The target is an N-acetylmuramoyl-L-alanine amidase from a Hyphomicrobiaceae bacterium, possibly a single domain of it: MPPPFRPLAIDAFAEAVATYAWRRPVLRVDMHHTWFPAHADWQGEPSVRAMATYHTRDRGFEDIAQHVTIAPDGLIWTGRDWNKTPASIGCNMNPGAFMFEAVGNFDIGNDELAGAQRDAVIAVIDIVQRRFALPVQALLFHREVPQTIKTCPGTSIEKLDILRAVARRRSTLLSGREGLS

The starting design is a 71-residue minibinder: MKLKIEDYSIVELLEIFAALMFVQNKAVFDGDSNSPSIKRKLEITQQLDDFLAQVDFAKLSDEELDELKKR

The predicted pose of the binder on its target:
Amino acid sequence: MPPPFRPLAIDAFAEAVATYAWRRPVLRVDMHHTWFPAHADWQGEPSVRAMATYHTRDRGFEDIAQHVTIAPDGLIWTGRDWNKTPASIGCNMNPGAFMFEAVGNFDIGNDELAGAQRDAVIAVIDIVQRRFALPVQALLFHREVPQTIKTCPGTSIEKLDILRAVARRRSTLLSGREGLS
Amino acid sequence: MKLKIEDYSIVELLEIFAALMFVQNKAVFDGDSNSPSIKRKLEITQQLDDFLAQVDFAKLSDEELDELKKR
Repeated sequence: MPPPFRPLAIDAFAEAVATYAWRRPVLRVDMHHTWFPAHADWQGEPSVRAMATYHTRDRGFEDIAQHVTIAPDGLIWTGRDWNKTPASIGCNMNPGAFMFEAVGNFDIGNDELAGAQRDAVIAVIDIVQRRFALPVQALLFHREVPQTIKTCPGTSIEKLDILRAVARRRSTLLSGREGLS
Repeated sequence: MKLKIEDYSIVELLEIFAALMFVQNKAVFDGDSNSPSIKRKLEITQQLDDFLAQVDFAKLSDEELDELKKR
């Protein structure tokens, strides 16, 4: 079990997912943004611990809501035990999710999901989906839940862009030209 | 008259798949995946998944992606 509040590079995250003693099925990945802290508010480990405090003290959750938090520099911070149900979209849907939050406010006019952080987002989705033999479309945005007014994971983030990026990561170095056979 | 998967845009099919993920979750975690209604919906989900597996998302150009977003 990965200790909480520890930063992982992408390769270390992949190894952790591969070696973890999974005791629950994962059926999809749930992508969120933190909205706060935004990029400008991020302070590293103190920010992850502050989210955990807010989630447990003010929201009444058992632990930090998400399994991992993806920092602006692309480090993947551990959180809730991966065998525990996350506090994701509710609606009795939480048990099937691997949930992450990308640090930032990605509504149009605020932060942009780019660079190393975007690489880590795409990698986390791909690594988890492949561990559980899931298709790229096994990805859920909070705003896709019926009757919500939420914009999460940010209005600047388009699902098709993310799906193409995940599919390209799965492919060989010639991904744009492969797949005909 | 039956609706055919190929009559829908990729964006519409992805929205339908998102909704059907609720059915998949219910089937696994609510302990009664044998309901005829749930079994029927899982069959539809599998058909949609098989069709979407034919979409080569990696090969979509920027222009093709932008065209798909114009719904």

The site runs from the target's Arg28 and the loop around Met93, past Gln137, to a helix bearing Leu160 and Arg164. The binder's first helix spans this surface, its second meets target Gln137, and the following loop and third helix lie against the target helix. Every structure and binding effect here is computed rather than measured. Each trial mutates the parent, meaning the best design so far.

Trial 1 changes Ile10 to Leu, Asn25 to Asp and Asp49 to Asn. Ile10 has no steady contact, Asn25 hydrogen-bonds to target Arg28 and the backbone of Asn92 and Gly96, and Asp49 bonds to target Gln137. The model says the interface is about as strong as before, so the parent stays. Asp25 forms a salt bridge with target Arg28 but loses the Asn92 bond, perhaps an even trade. Asn49 keeps its partner, and Leu10 grazes target Leu160.

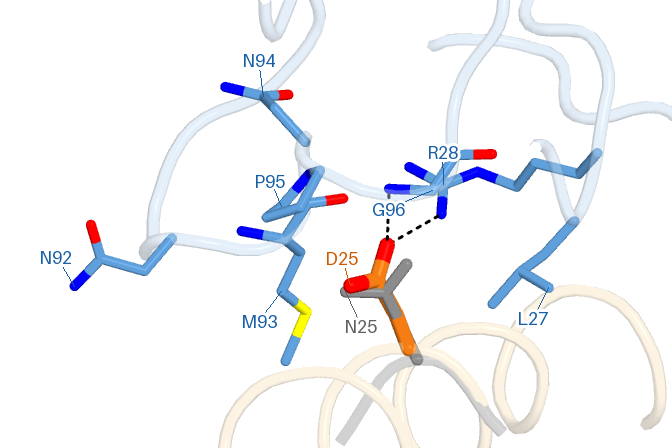
Asn25 to Asp near target Arg28, Asn92 and Gly96, with the old side chain gray, the new one orange and target residues blue. Only one of the repeated predictions is pictured each time, with dashes for its possible hydrogen bonds; the discussion ignores those that don't recur across predictions.

Trial 2 changes Met21 to Val, Asp56 to Gln and Leu65 to Asp. Met21 rests on target Arg28, Ala138 and Leu140, Leu65 rests on target Leu160, Asp161 and Arg164, and Asp56 has no steady partner. For this variant, predicted binding shrinks sharply. No reliable pose emerges. Valine may be too short, and Asp65 would put a negative charge beside target Asp161.

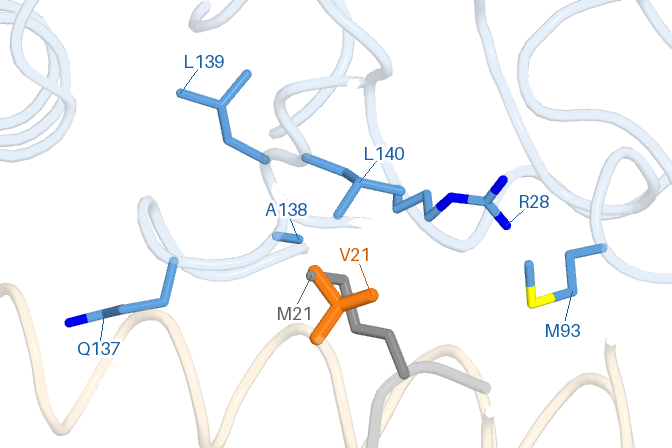
Met21 to Val near target Arg28, Ala138 and Leu140.

Trial 3 changes Met21 to Trp, Phe29 to Ile and Leu68 to Phe. Met21 sits as before, Phe29 covers target Pro25, Leu27, Pro95 and Gly96, and Leu68 brushes target Leu160. The set is predicted to underperform the parent badly. Phe68 gains packing, but Trp21 trades target Leu140 for Leu27, Ile29 loses target Gly96, and the binder's Asn25 loses its hydrogen bonds. The bulky indole may disturb that polar anchor.

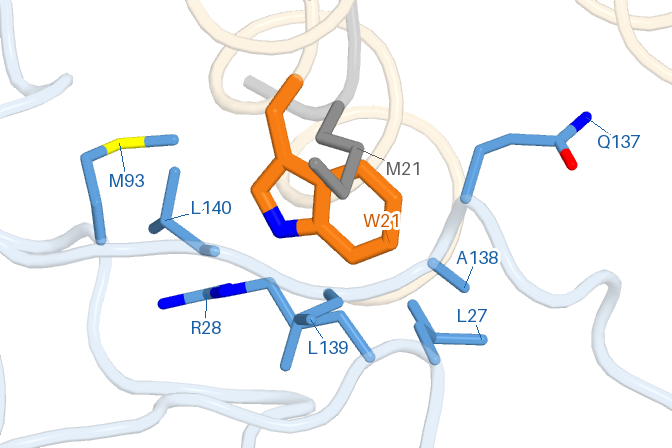
Met21 to Trp near target Leu27, Arg28 and Leu140.

Trial 4 changes Ile10 to Leu, Phe22 to Gly and Leu60 to Phe. Ile10 lacks a partner, Phe22 lies on target Met93, Val145 and Pro146, and Leu60's backbone bonds to target Arg164 and Arg168. It seems these mutations are favorable to predicted binding, and the variant becomes the parent. Leu10 grazes target Leu160, Gly22 only brushes target Met93, and Phe60 keeps the backbone bonds. The binder's Ala18 now reaches target Glu144, while Asn25 shifts its backbone bonding toward target Met93. The helix may settle differently, though no single mutation can be credited.

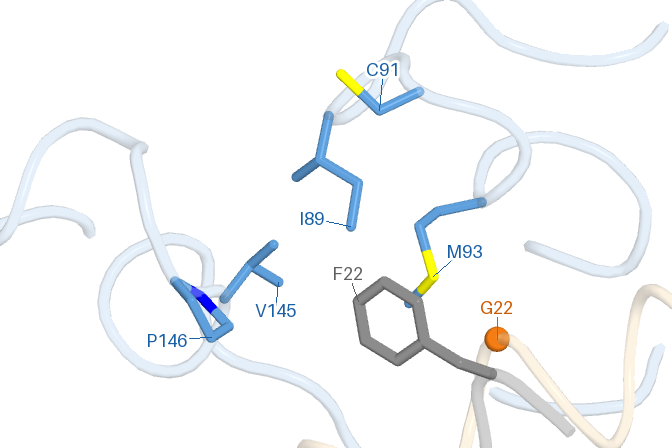
Phe22 to Gly near target Met93, Val145 and Pro146.

Trial 5 changes Asn25 to Glu, Phe29 to Tyr and Leu52 to Gly. Asn25 bonds to target Arg28 and nearby backbone, Phe29 covers target Pro25, Pro95 and Gly96, and Leu52 leans on target Gln137. The model says the interface weakens greatly, and it cannot place the binder with confidence. Glutamate may be too long for its spot, while glycine removes packing and could loosen the second helix.

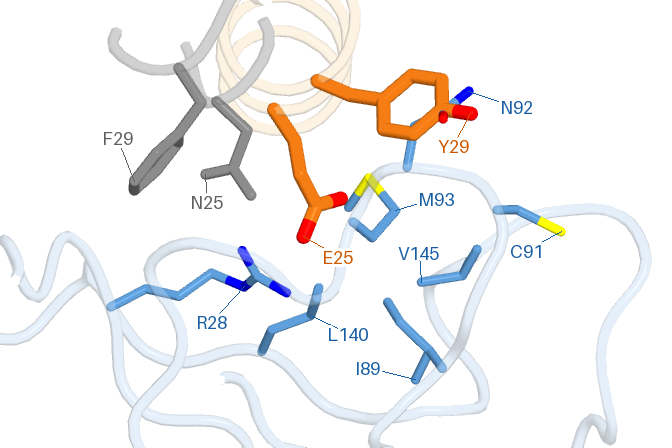
Asn25 to Glu and Phe29 to Tyr, laid onto the parent's pose near target Arg28, Asn92 and Met93.

Trial 6 changes Ala18 to Gly, Asn25 to Asp and Asp49 to Asn. Ala18 touches target Glu144, Asn25 bonds to target Arg28 and the backbone of Met93 and Pro95, and Asp49 bonds to target Gln137. For this variant, predicted binding strength grows, making it the new parent. Asp25 pairs with target Arg28 and bonds to the backbone of Asn94 and Gly96. Asn49 adds a backbone bond with target Gln137, and the binder's Ala19 and Met21 reach target Pro146 and Leu139, respectively. The same mutations at 25 and 49 brought no gain in trial 1, so context may matter: glycines at 18 and 22 could let the helix sit closer.

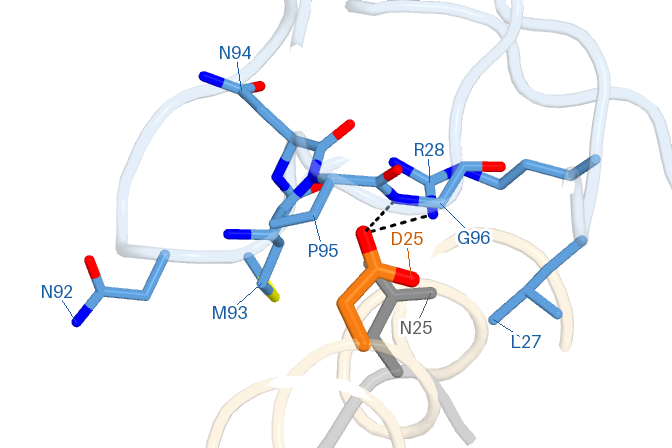
Asn25 to Asp near target Arg28, Asn94 and Gly96.

Trial 7 changes Lys39 to Gln, Ala53 to Ser and Leu65 to Val. Lys39 has no steady contact, Ala53 brushes target Gln137, and Leu65 rests on target Leu160, Asp161 and Arg164. The set roughly matches the parent in the predictions and is not kept. Ser53 bonds to target Gln137, and Val65 still reaches target Leu160 and Arg164. The binder's Leu10 and Leu14 lose target Leu160 while Phe60 gains it, so the changes may cancel.

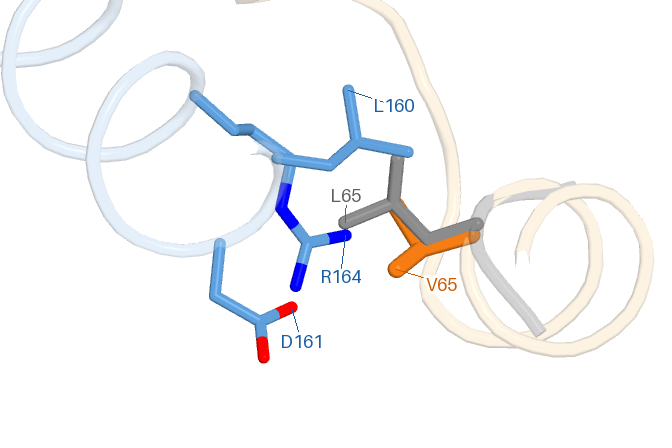
Leu65 to Val near target Leu160, Asp161 and Arg164.

Trial 8 changes Leu10 to Ile, Leu14 to Phe and Gly18 to Leu. Both leucines contact target Leu160, Leu14 also meets target Leu163, and Gly18 skims target Leu140 and Glu144. It seems the combination is strongly unfavorable to predicted binding. Leu18 presses on those same neighbors, Phe14 trades target Leu160 for Gln137, and the binder's Ala19, Met21 and Asp25 lose some packing. The added bulk may prop the helix away.

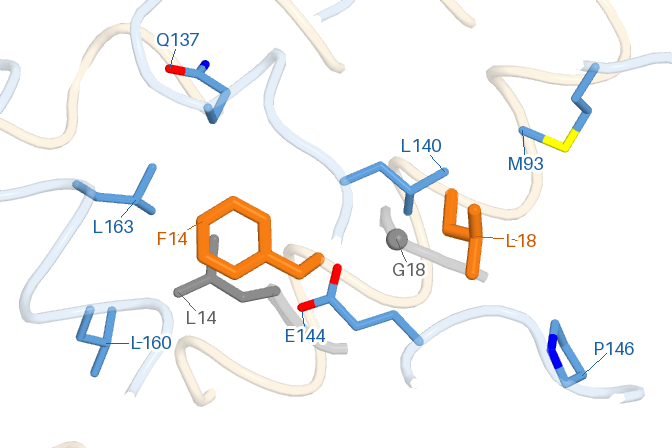
Leu14 to Phe and Gly18 to Leu near target Leu140, Glu144, Leu160 and Leu163.

Trial 9 changes Leu52 to Ile, Phe57 to Gln and Asp62 to Glu. Leu52 leans on target Gln137, Phe57 covers target Val136, Leu160 and Leu163, and Asp62 forms a salt bridge with target Arg164. The model says the interface becomes much weaker, with no dependable pose. Replacing a ring with a polar amide on that hydrophobic patch is a plausible cause.

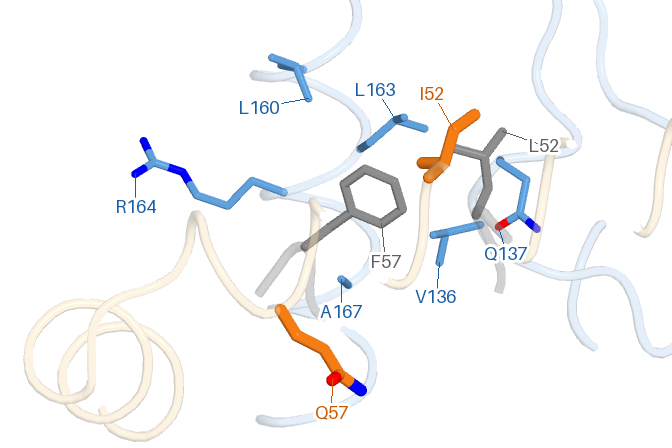
Phe57 to Gln and Leu52 to Ile, laid onto the parent's pose near target Val136, Gln137 and Leu163.

Trial 10 changes Gly18 to Asn, Asp25 to Arg and Leu65 to Gln. Gly18 skims target Leu140 and Glu144, Asp25 pairs with target Arg28, and Leu65 rests on the target helix. For this variant, predicted binding drops steeply. Its placement is uncertain, but Arg25 would turn an attraction into a repulsion, and Gln65 would offer less hydrophobic cover.

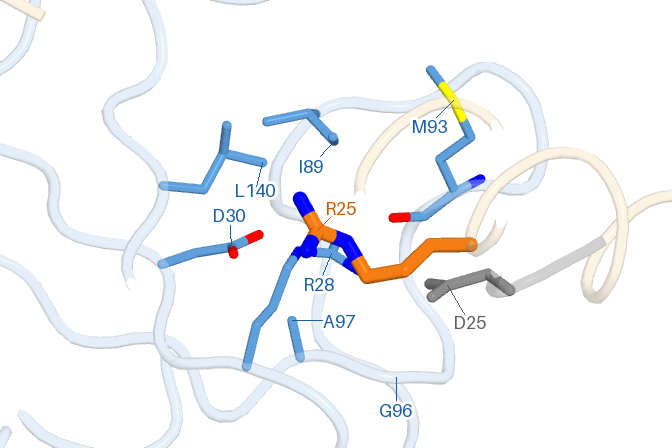
Asp25 to Arg, laid onto the parent's pose near target Arg28, Met93 and Gly96.

Trial 11 changes Gln24 to Leu, Leu52 to Ser and Lys69 to Thr. Gln24 grazes target Leu27, Leu52 leans on target Gln137, and Lys69 touches target Glu158 and pairs with Asp161. The set is predicted to fall far below the parent. No convincing complex forms, possibly because threonine cannot make the salt bridge and serine gives up packing.

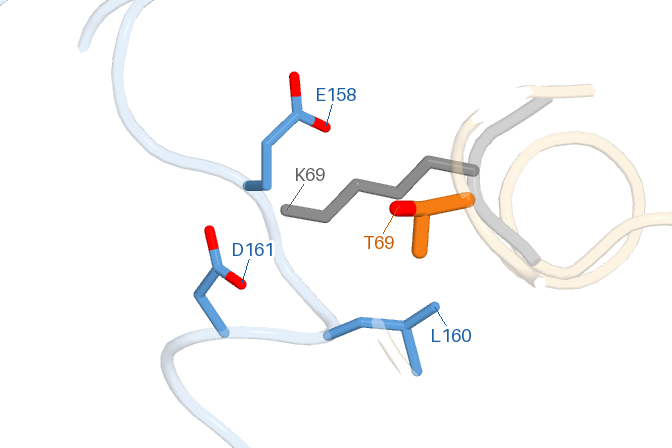
Lys69 to Thr, laid onto the parent's pose near target Glu158 and Asp161.

Trial 12 changes Leu14 to Ile, Phe17 to Met and Phe57 to Thr. Leu14 and Phe57 share target Leu160 and Leu163, while Phe17 lies against target Gln137. It seems these mutations are very unfavorable to predicted binding. The pose is unresolved, but losing both rings probably leaves the hydrophobic contact poorly filled.

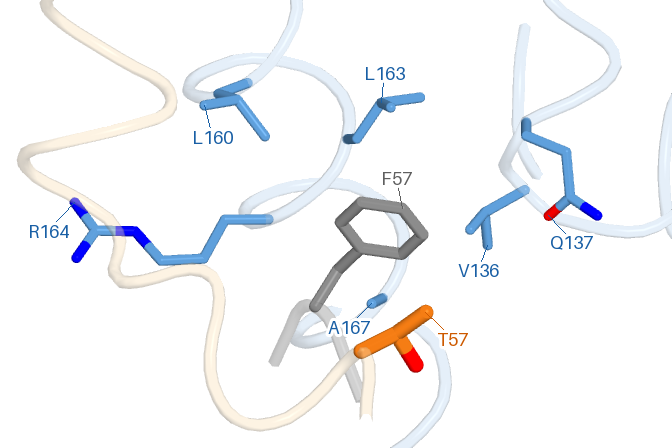
Phe57 to Thr, laid onto the parent's pose near target Val136, Leu160 and Leu163.

Trial 13 changes Phe17 to His, Ala19 to Ser and Asn49 to Pro. Phe17 and Asn49 both engage target Gln137, and Ala19 touches target Pro146. The model says the interface weakens markedly. His17 and Ser19 keep their partners, but Pro49 loses the hydrogen bonds, and the binder's Asp25 slips from target Met93, Pro95 and Gly96. Proline has no amide hydrogen to donate and may also distort the second helix.

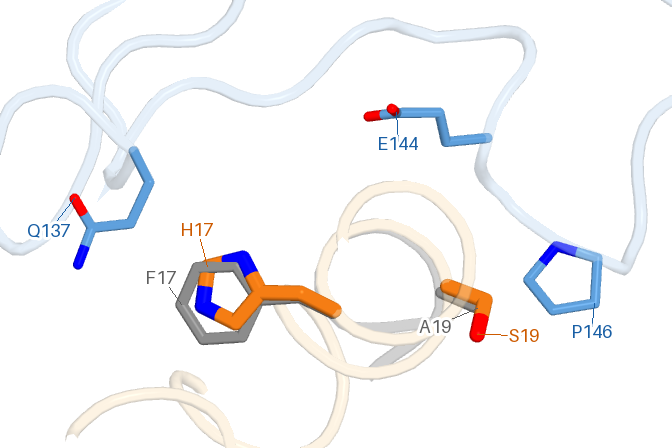
Ala19 to Ser and Phe17 to His near target Gln137 and Pro146.

Trial 14 changes Phe29 to Gly, Ala58 to Val and Leu65 to Arg. Phe29 covers target Pro25, Pro95 and Gly96, Ala58 nestles against target Ala167 and Arg168, and Leu65 rests on the target helix. For this variant, predicted binding shrinks drastically, and no trustworthy pose remains. Glycine would uncover the prolines, and Arg65 would bring like charge next to target Arg164.

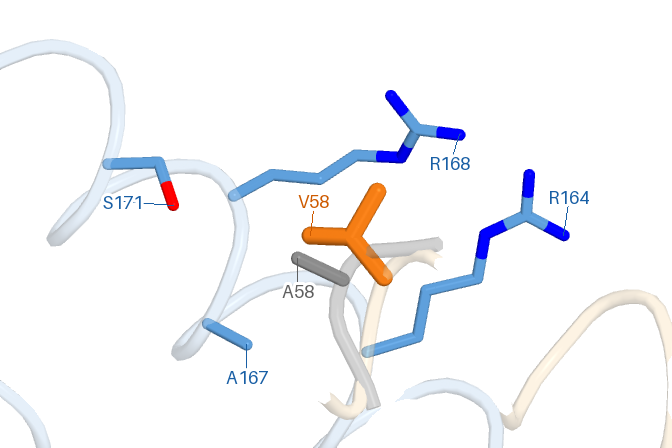
Ala58 to Val, laid onto the parent's pose near target Ala167 and Arg168.

Trial 15 changes Gly22 to Phe, Asp30 to Gly and Phe60 to Tyr. Gly22 brushes target Arg28 and Met93, Asp30 grazes target Asn92, and Phe60's backbone bonds to target Arg164 and Arg168. The set is predicted to trail the parent by a wide margin. Yet Phe22 packs broadly, from target Ile89 and Met93 to Pro146, and Tyr60 keeps the backbone bonds. Gly30 loses only a light touch, so the contacts do not explain the drop.

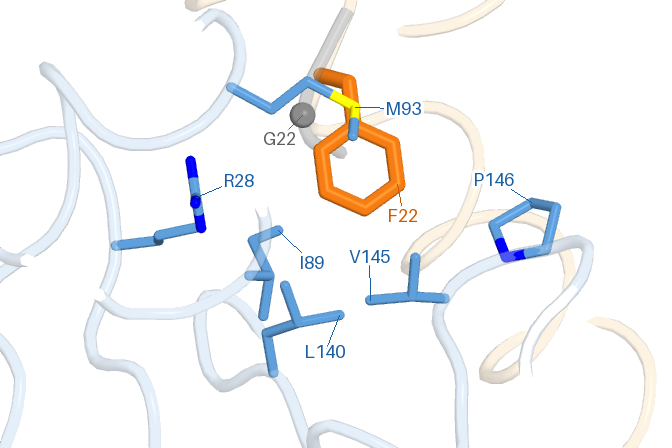
Gly22 to Phe near target Ile89, Met93 and Pro146.

Trial 16 changes Gly18 to Ala, Gly22 to Tyr and Ala58 to Gly. The glycines lightly touch target Leu140, Glu144, Arg28 and Met93, while Ala58 meets target Ala167 and Arg168. It seems the combination is largely inconsequential for predicted binding, and the parent stays. Ala18 contacts target Glu144, Tyr22 lies on target Met93, and Gly58 keeps a backbone bond to target Arg168, though the binder's Met21 and Asp25 shed some packing. A ring at 22 can apparently be accommodated, so size alone does not explain trial 15.

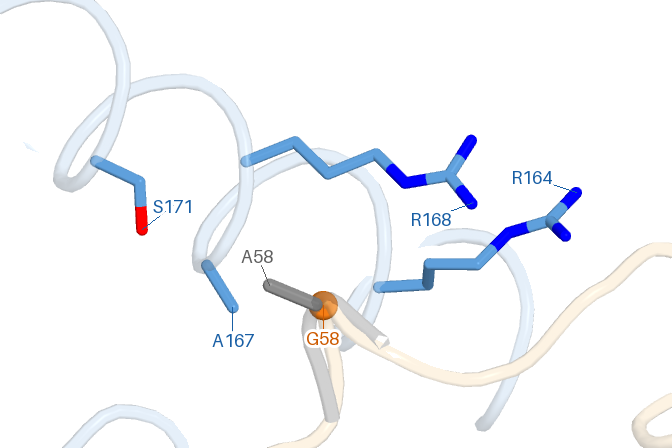
Ala58 to Gly near target Ala167 and Arg168.

The best design is the trial 6 variant, predicted to bind better than the start and with a confidently modelled interface. It carries Ile10 to Leu, Ala18 to Gly, Phe22 to Gly, Asn25 to Asp, Asp49 to Asn and Leu60 to Phe: MKLKIEDYSLVELLEIFGALMGVQDKAVFDGDSNSPSIKRKLEITQQLNDFLAQVDFAKFSDEELDELKKR

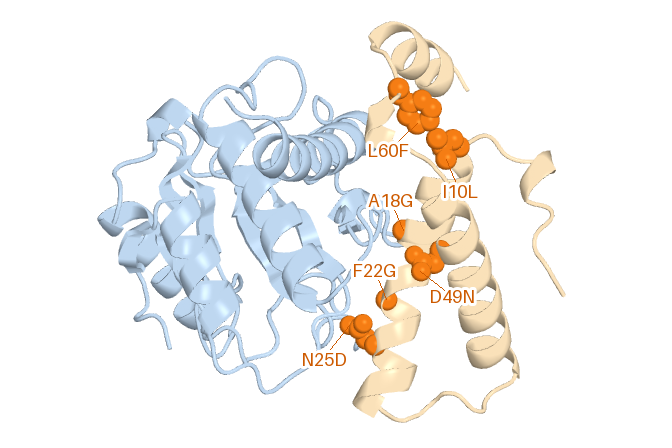
The final complex, with the target pale blue, the binder pale orange and side chains that differ from the start as orange spheres.

Because mutations came in groups, the preferences at individual positions are inferences. The predictions favor a short polar residue at binder position 25, with Asp pairing with target Arg28 and bonding to the adjacent loop, flanked by Met21 and Phe29 for packing. They favor Gly or Ala at 18. Gly at 22 belongs to the best design, though Tyr is tolerated in one combination.

Around target Gln137, the predictions favor Phe17 and Leu52 for packing and a hydrogen-bonding side chain such as Asn at 49. The target's Val136, Leu160 and Leu163 patch suits hydrophobic cover from binder Leu10, Leu14, Phe57 and Leu or Val at 65. At its rim, binder Asp62 and Lys69 complement target Arg164 and Asp161, while the backbone at 58 and 60 bonds to the target's arginines.

The predictions argue against bulk at binder position 18, Val or Trp at 21, long charged side chains at 25, proline at 49, replacing Phe29 or Leu52, and polar residues at 57 or 65. Extra contacts alone do not ensure better predicted binding.